# Side-chain replacements in an antibody Fv modelled against a helix-turn-helix protein

The target was a helix-turn-helix protein from the Terrabacteria group, possibly one domain of a longer chain.

Target sequence: MLFGDYIRELRKARELTQDQLSNLTGIKKPYISRLENNHDNPPSEELLIRLAEALEVETYELILKAGKVPEDFKNLIIYDPEVYTFLVKKIKQSK

Starting Fv: VH: EVQLQQSGAELVKPGASVKLSCKASGYTFTNDYSHWVKQRPGRGLEWIGRINTNNGKTKYNLKFKSKATLTVDKPSSTAYMQLSSLTSEDSAVYYCARPQGFFLTDLAYWGQGTTLTVSS VL: QAVVTQESALTTSPGETVTLTCRSSTGAISTVLGANWVQEKPRHLFTGLIGGSNNRVPGVPARFSGSLIGNKAALTITGAQTEDEAIYFCALFLKNQWVFGGGTKLTVL

Predicted starting complex, target first:
Amino acid sequence: MLFGDYIRELRKARELTQDQLSNLTGIKKPYISRLENNHDNPPSEELLIRLAEALEVETYELILKAGKVPEDFKNLIIYDPEVYTFLVKKIKQSK
Amino acid sequence: EVQLQQSGAELVKPGASVKLSCKASGYTFTNDYSHWVKQRPGRGLEWIGRINTNNGKTKYNLKFKSKATLTVDKPSSTAYMQLSSLTSEDSAVYYCARPQGFFLTDLAYWGQGTTLTVSS
Amino acid sequence: QAVVTQESALTTSPGETVTLTCRSSTGAISTVLGANWVQEKPRHLFTGLIGGSNNRVPGVPARFSGSLIGNKAALTITGAQTEDEAIYFCALFLKNQWVFGGGTKLTVL
């Protein structure tokens, strides 16, 4: 299932029209339509945060489902040696 | 592990208001909801509403919109429900519930319940 | 106006497979949101079991599983145990809110 399909199914499960999702998120309806039809790259992290709130889903997981790494995760990797070491360990274990 | 600790039992008179609390522990890093559910004997369960514990935004079951007011104290991870203009129909056990995982609408973890008795 | 219907009671025996059902009055259940199954044990002890179609809450035994069948959600207990005697509620997300069924009392003899 492509990301846009998933967003459309989340919207439908909430019984929201594209206009209603546009109003809740401040994202223009034409953009929502393109997103749901997989015409563009996944939205920016800021837009994904708004979508997660409107669709009542966990923010970090929605960002990850879009194929992106949350800024908070990037900061942990850069600045917390324990996080870096854990990730390197997991990578080595998968080889 | 997630733990939800609710405030103690309440005995109140008709017409009064009461404020129930639900403190979460083991949950610190995600956008999350605190749901509230009413249980009366023989009447099953009714979803009252939920509050986003990060930004305070609420949604209510229409039946409870004029009865319940949900608030949150984010620093203490404590959600509150105020019930106003109490009647005997408000006598019930009230639960808070929280999601686990992706869907914030899920009712995965439950508090122990607070018994409210409205009696003249 | 939306109604969620469950069996009022079911009886099973230890080791047997039992299926509890949950039906929506207003049509098909969302395959994304599914159903929430909750267990009530004596003294108001509530435990979430399953969300979505089959997302088990951590710590819930593997004998509990969920499925969706058109306008029905099902909770299956494969190899029921005596401690599974409880009341089981389902909740369906209908008309933008949770609607609970009346609960099924499961007896394990």

The site comprised a helical stretch of the target carrying Tyr6, Glu9, Leu10, Ala13 and Arg14, and an acidic segment from Glu53 to Leu62 that included the loop residues Glu56, Val57 and Glu58. Binder residues are labelled HC (heavy chain) or LC (light chain) and numbered sequentially along each chain, not by an antibody scheme.

In the starting model, HC Arg50 and HC Lys59 formed salt bridges with target Glu56, and HC Lys57 formed one with target Glu53. CDR-H3 lay along the target loop, while the LC met the helix around target Ala13. Each mutant was compared with the baseline, the best design up to that point. All structures and binding effects were computed, and none was tested by experiment.

## HC Thr105Asp

HC Thr105, in CDR-H3, rested against target Glu56. The Asp variant was dropped, as it was predicted to bind far worse.

No reliable pose emerged, so its contacts could not be read. A carboxylate beside target Glu56 may have been repelled in these surroundings.

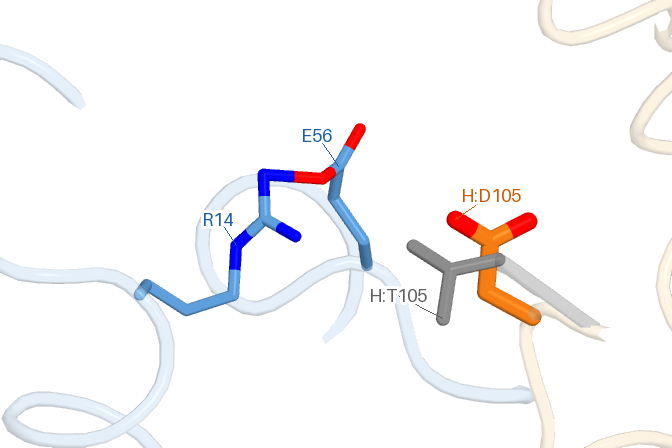
HC Thr105Asp laid onto the earlier design's pose, with the old side chain in gray, the new one in orange, and target Arg14 and Glu56 in blue. These views use one predicted model apiece and draw its polar contacts as dashes; some don't hold up in repeat predictions, and the text doesn't count them.

## HC Thr105Asp + HC Asp106Ser + LC Phe93Tyr

This mutant again replaced HC Thr105, the neighbour of target Glu56. It also changed HC Asp106, which had no persistent target contact, and LC Phe93 in CDR-L3, which lay against target Arg14. Together the replacements made the Fv a better predicted binder, and it became the baseline.

HC Asp105 formed a salt bridge with target Arg14, although it remained near the like charge of target Glu56. HC Ser106 made no lasting contact, and LC Tyr93 only grazed target Ala13, Arg14 and Glu56. Since HC Asp105 had fared badly alone, its effect evidently depended on one or both companions. Removing the adjacent acid at HC 106 may have made the new charge tolerable, but no mutant isolated this.

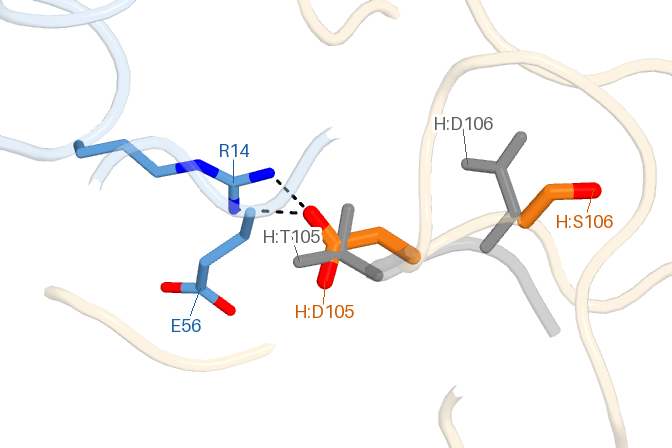
HC Thr105Asp + HC Asp106Ser, with target Arg14 and Glu56.

## LC Ser30Leu

LC Ser30, in CDR-L1, made only glancing contact with target Ala13. Versus the baseline, the Leu variant was predicted to be much the weaker binder and was discarded.

The model gave no dependable pose, leaving no contacts to explain so large a loss at so marginal a position.

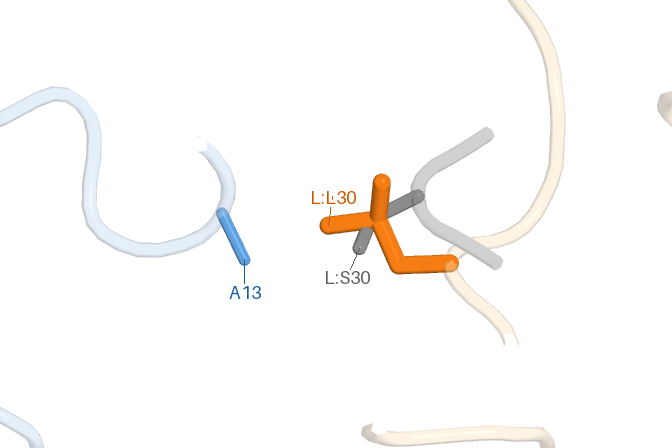
LC Ser30Leu, with target Ala13.

## HC Tyr33Thr + HC Asn55His + HC Leu104His

HC Tyr33 in CDR-H1 packed against target Glu56 and hydrogen-bonded to it, while HC Asn55 in CDR-H2 hydrogen-bonded to target Glu53. HC Leu104 in CDR-H3 lay on target Glu56 and Val57, sharing a backbone hydrogen bond with the former. The modelled interaction suffered, and the baseline stood.

HC Thr33 no longer reached the target, and HC His55 only brushed target Glu53. HC His104 still packed along the loop, but its hydrogen bond went to the backbone of target Val57. Weaker engagement of the two glutamates probably outweighed new packing by HC Arg50 on target Glu56, though no single replacement could be blamed.

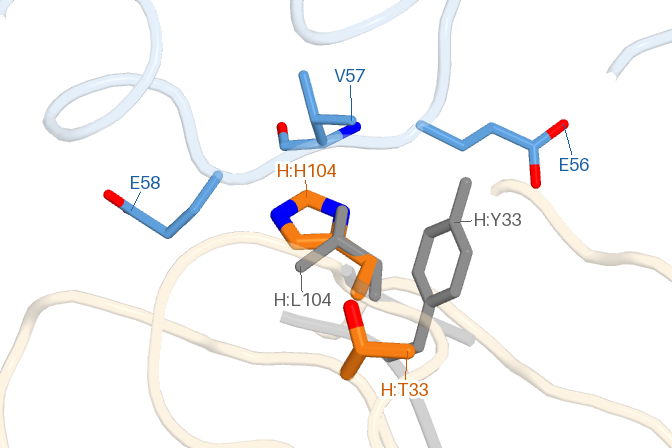
HC Leu104His + HC Tyr33Thr, with target Glu56, Val57 and Glu58.

## HC Tyr33Phe + HC Asp105Ser + LC Leu33Phe

HC Tyr33 hydrogen-bonded to target Glu56, HC Asp105 paired with target Arg14, and LC Leu33 in CDR-L1 sat against target Ala13 and Arg14. On this prediction, the replacements would make binding far weaker, so none was kept.

The complex could not be placed with confidence. The mutant lacked both a hydrogen-bonding hydroxyl and a salt-bridging carboxylate, and it put a rigid ring beside the helix. Any of these could have contributed.

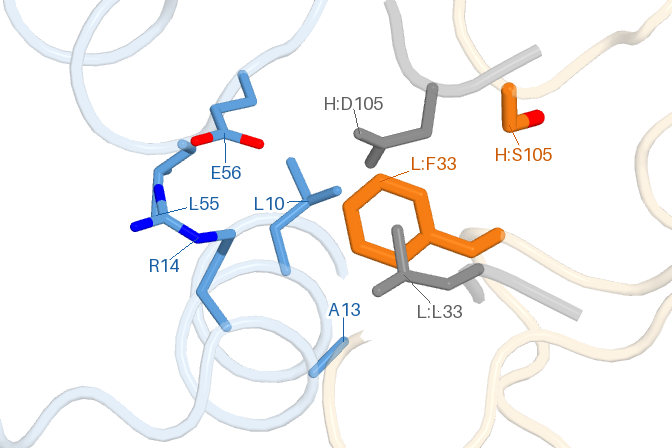
LC Leu33Phe + HC Asp105Ser, with target Leu10, Ala13, Arg14, Leu55 and Glu56.

## LC Ser30Trp

LC Ser30, at the fringe of target Ala13, was next given an indole side chain. The Trp variant was one to drop, with worse predicted binding.

LC Trp30 packed against target Lys12 and Ala13, LC Val32 reached target Met1, and LC Tyr93 gained packing and a hydrogen bond with target Arg14. However, HC Tyr33 lost its hold on target Glu56, and HC Phe102 lost target Tyr6. The added LC contacts seemed to come at the expense of more valuable HC ones.

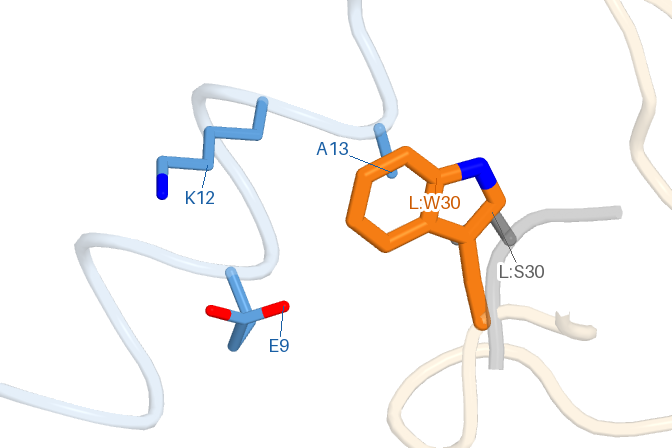
LC Ser30Trp, with target Glu9, Lys12 and Ala13.

## LC Leu33Trp

LC Leu33 packed against target Ala13 and Arg14. Replacing it with Trp made the Fv a far worse predicted binder, and Leu was retained.

No trustworthy pose was obtained. The space against the helix may have been too tight for an aromatic ring, which would also fit the earlier mutant containing LC Phe33.

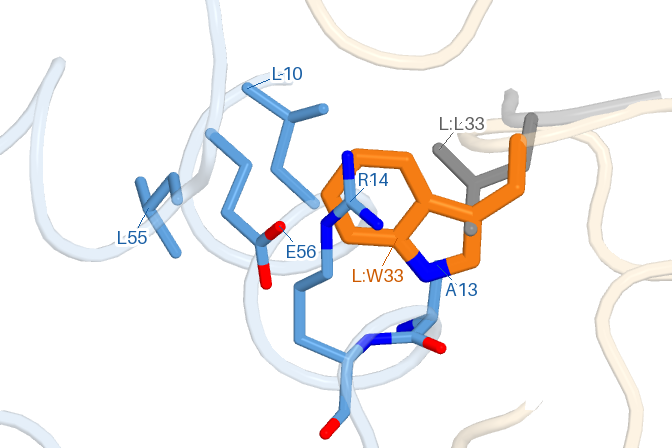
LC Leu33Trp laid onto the earlier design's pose, with target Leu10, Ala13, Arg14, Leu55 and Glu56.

## LC Val57Ile

LC Val57, in CDR-L2, had no consistent contact with the target. Versus the baseline, the Ile variant was predicted to be the stronger binder and was carried forward.

LC Ile57 also stayed off the target, but HC Phe102 and HC Phe103 both gained packing against target Leu10. The extra methylene may have acted indirectly, adjusting how CDR-H3 sat on this hydrophobic patch.

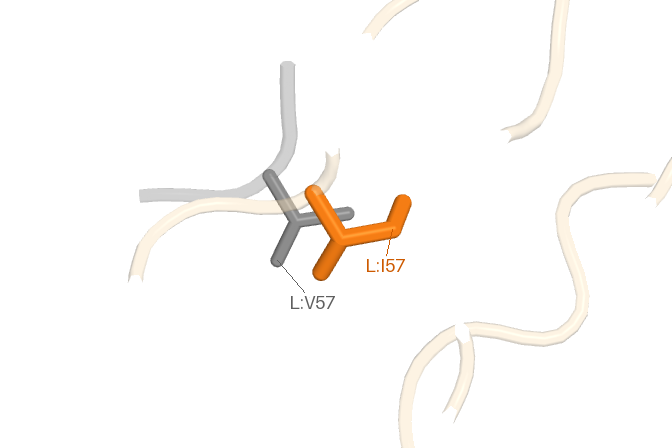
LC Val57Ile, with no target residue close enough to be drawn.

## HC Tyr33Arg

HC Tyr33 offered target Glu56 both packing and a hydrogen bond. With Arg in its place the computed interaction suffered, and the mutant was set aside.

HC Arg33 packed against target Glu56 and bonded to its backbone, but the pose shifted, leaving both HC Arg33 and HC Lys59 near target Arg14. HC Asn31 picked up target Glu58, whereas HC Asn55 lost its bond to target Glu53 and HC Phe102 lost target Tyr6 and Leu10. Although the site was largely acidic, a cation here probably met repulsion from target Arg14.

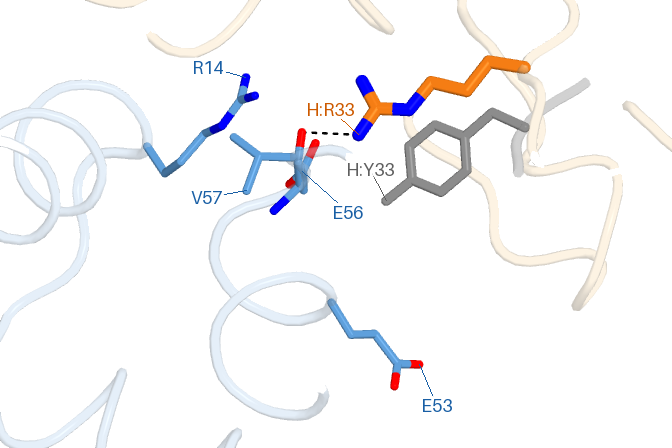
HC Tyr33Arg, with target Arg14, Glu53, Glu56 and Val57.

## LC Trp98Lys

LC Trp98, in CDR-L3, made no sustained target contact. On this prediction, Lys would make binding far stronger, and the mutant became the baseline.

LC Lys98 did not engage the target either. However, LC Tyr93 gained a hydrogen bond to target Glu56, and HC Asp105 was no longer close to that glutamate. Removing the bulky ring may have let these side chains settle, and the positive charge may have offset the clustered acids. Either route would have been indirect.

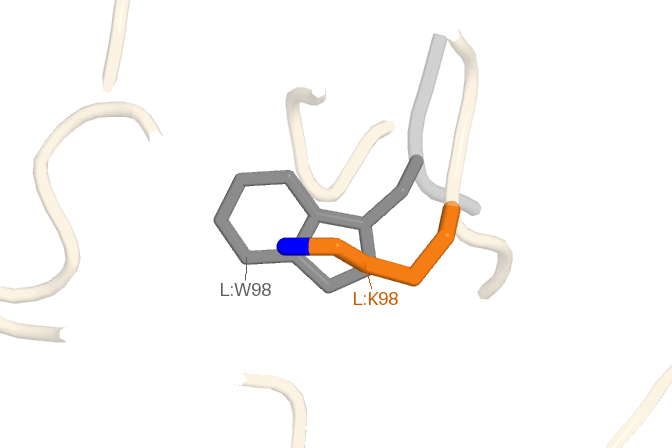
LC Trp98Lys, with no target residue near enough to be shown.

## HC Thr30Ile + HC Gly101Ser + LC Phe93-position Tyr93Asn

HC Thr30 in CDR-H1 packed against target Glu58, which HC Gly101 in CDR-H3 just brushed. LC Tyr93 lay on target Arg14 and hydrogen-bonded to target Glu56. The combined variant was dropped, its predicted binding far worse.

HC Ile30 packed against target Tyr60 instead, and neither HC Ser101 nor LC Asn93 held a target contact. Losing the tyrosine that spanned helix and loop was a plausible cause, but it could not be separated from the HC replacements.

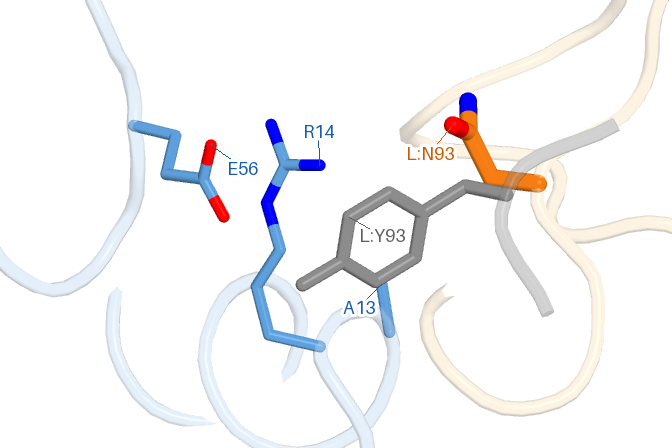
LC Tyr93Asn, with target Ala13, Arg14 and Glu56.

## HC Phe29Tyr

HC Phe29, in CDR-H1, had no stable contact with the target. Tyr left predicted binding about the same, so the baseline was unchanged.

HC Tyr29 only skimmed target Glu58 and Tyr60. The added hydroxyl apparently found no useful partner and caused little disturbance.

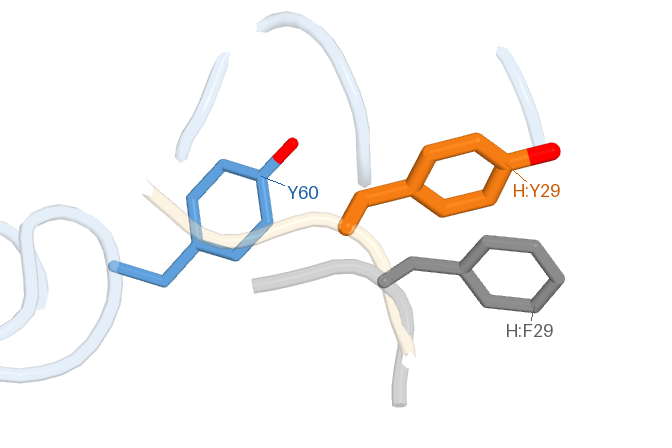
HC Phe29Tyr, with target Tyr60.

## HC Tyr33His + HC Gly101Gln + HC Phe102Trp

HC Tyr33 rested on target Glu56, and HC Gly101 grazed target Glu58. HC Phe102 in CDR-H3 nestled among target Tyr6, Leu10, Val57, Glu61 and Leu62, with a backbone hydrogen bond to target Glu58. Versus the baseline, this variant was expected to be a far weaker binder and was not kept.

HC Trp102 packed only against target Glu61 and Leu64 and lacked the backbone bond. HC His33 scarcely reached target Glu56, and HC Gln101 held no contact. LC Val32 traded target Ala13 for Met1, Tyr6 and Leu10, while LC Tyr93 lost its hydrogen bond. The indole may have been too large for the hydrophobic patch, although the other replacements could also have contributed.

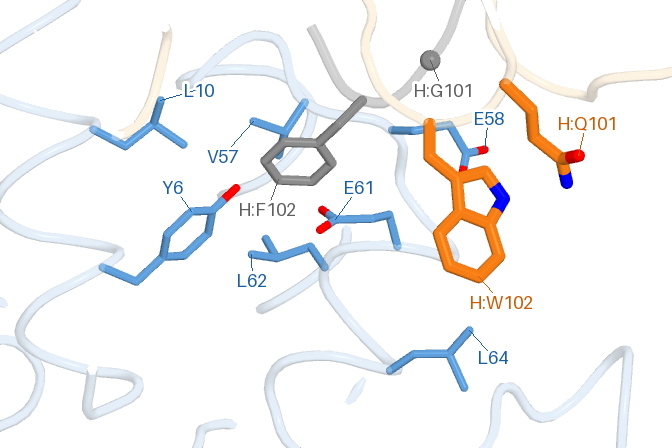
HC Phe102Trp + HC Gly101Gln, with target Tyr6, Leu10, Val57, Glu58, Glu61, Leu62 and Leu64.

## HC Tyr33Ala

This replacement removed the HC Tyr33 ring that lay against target Glu56. The predicted interaction suffered, and Tyr stayed.

HC Ala33 made no lasting contact, and new packing between HC Asn31 and target Thr59 did not compensate. A methyl group was probably too short to cover the glutamate.

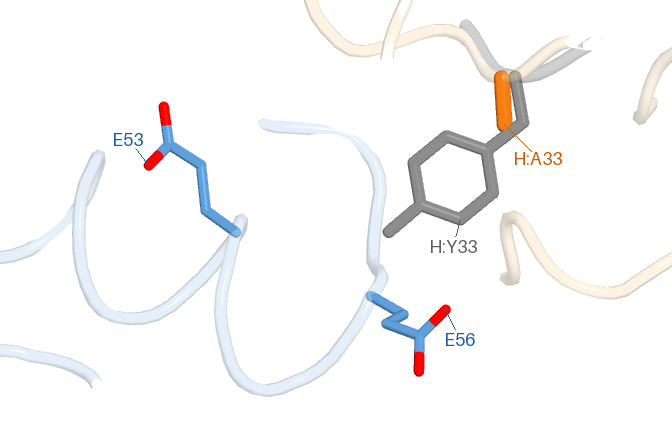
HC Tyr33Ala, with target Glu53 and Glu56.

## HC Asn55Lys + HC Lys57Ser + HC Phe102Val

In CDR-H2, HC Asn55 hydrogen-bonded to target Glu53, and HC Lys57 packed against it and formed a salt bridge. HC Phe102 covered the patch around target Leu10 and Val57. On this prediction, the replacements would weaken binding, and they were not adopted.

HC Lys55 took over the packing and salt bridge with target Glu53, while HC Ser57 lost contact. HC Val102 kept the backbone bond and touched target Val57 and Glu61, but no longer reached target Tyr6, Leu10 or Leu62. Packing on target Ala13 passed from LC Val32 to LC Ser30. The salt bridge had merely moved, so the loss plausibly reflected reduced hydrophobic coverage, the missing HC Asn55 bond, or both.

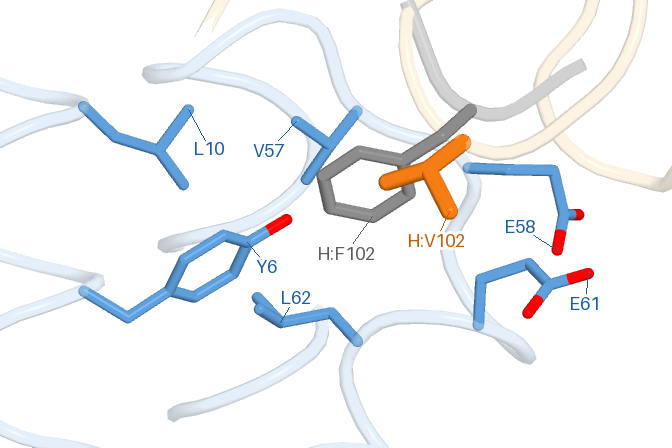
HC Phe102Val, with target Tyr6, Leu10, Val57, Glu58, Glu61 and Leu62.

## The final design

The best design carried HC Thr105Asp + HC Asp106Ser + LC Val57Ile + LC Phe93Tyr + LC Trp98Lys. It was predicted to bind far better than the starting Fv, and its interface was modelled with confidence.

Final Fv: VH: EVQLQQSGAELVKPGASVKLSCKASGYTFTNDYSHWVKQRPGRGLEWIGRINTNNGKTKYNLKFKSKATLTVDKPSSTAYMQLSSLTSEDSAVYYCARPQGFFLDSLAYWGQGTTLTVSS VL: QAVVTQESALTTSPGETVTLTCRSSTGAISTVLGANWVQEKPRHLFTGLIGGSNNRIPGVPARFSGSLIGNKAALTITGAQTEDEAIYFCALYLKNQKVFGGGTKLTVL

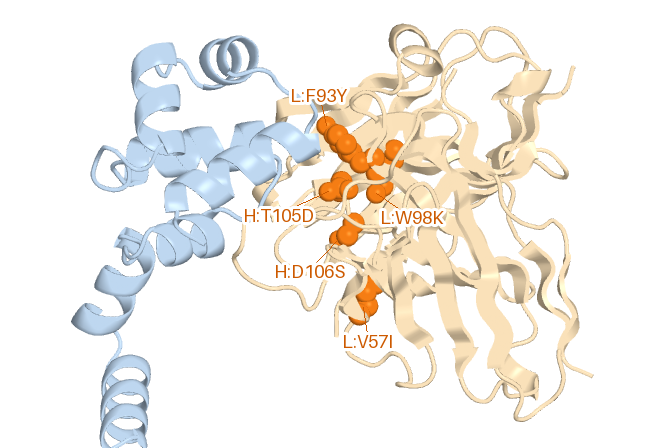
The whole final complex, with the target in pale blue, the binder in pale orange, and the side chains that differ from the start as orange spheres.

## What this target wants from a binder

The predictions favored a hydrophobic CDR-H3 with polar contacts around it. HC Phe102 and HC Phe103 covered target Leu10 and Val57, while the backbones of HC Phe102 and HC Leu104 bonded to the target loop. Target Glu56 was best served by positive charges at HC 50 and 59 and tyrosines at HC 33 and LC 93, and target Glu53 by HC Asn55 and HC Lys57. On the helix, aliphatic LC Val32 and LC Leu33 suited target Ala13. HC Asp105 paired with target Arg14, but was favored only when it arrived with HC Ser106 and LC Tyr93.

Positions without direct contact mattered too: LC Ile57 and especially LC Lys98 improved predicted binding, apparently by helping other residues fit. The predictions disfavored large hydrophobic side chains at LC 30 and aromatic ones at LC 33. Every mutant that replaced HC Tyr33, HC Phe102 or LC Tyr93 also lost ground, although the latter two were changed only in combinations. New peripheral contacts were best avoided when they cost the hold on target Glu56 or the hydrophobic patch.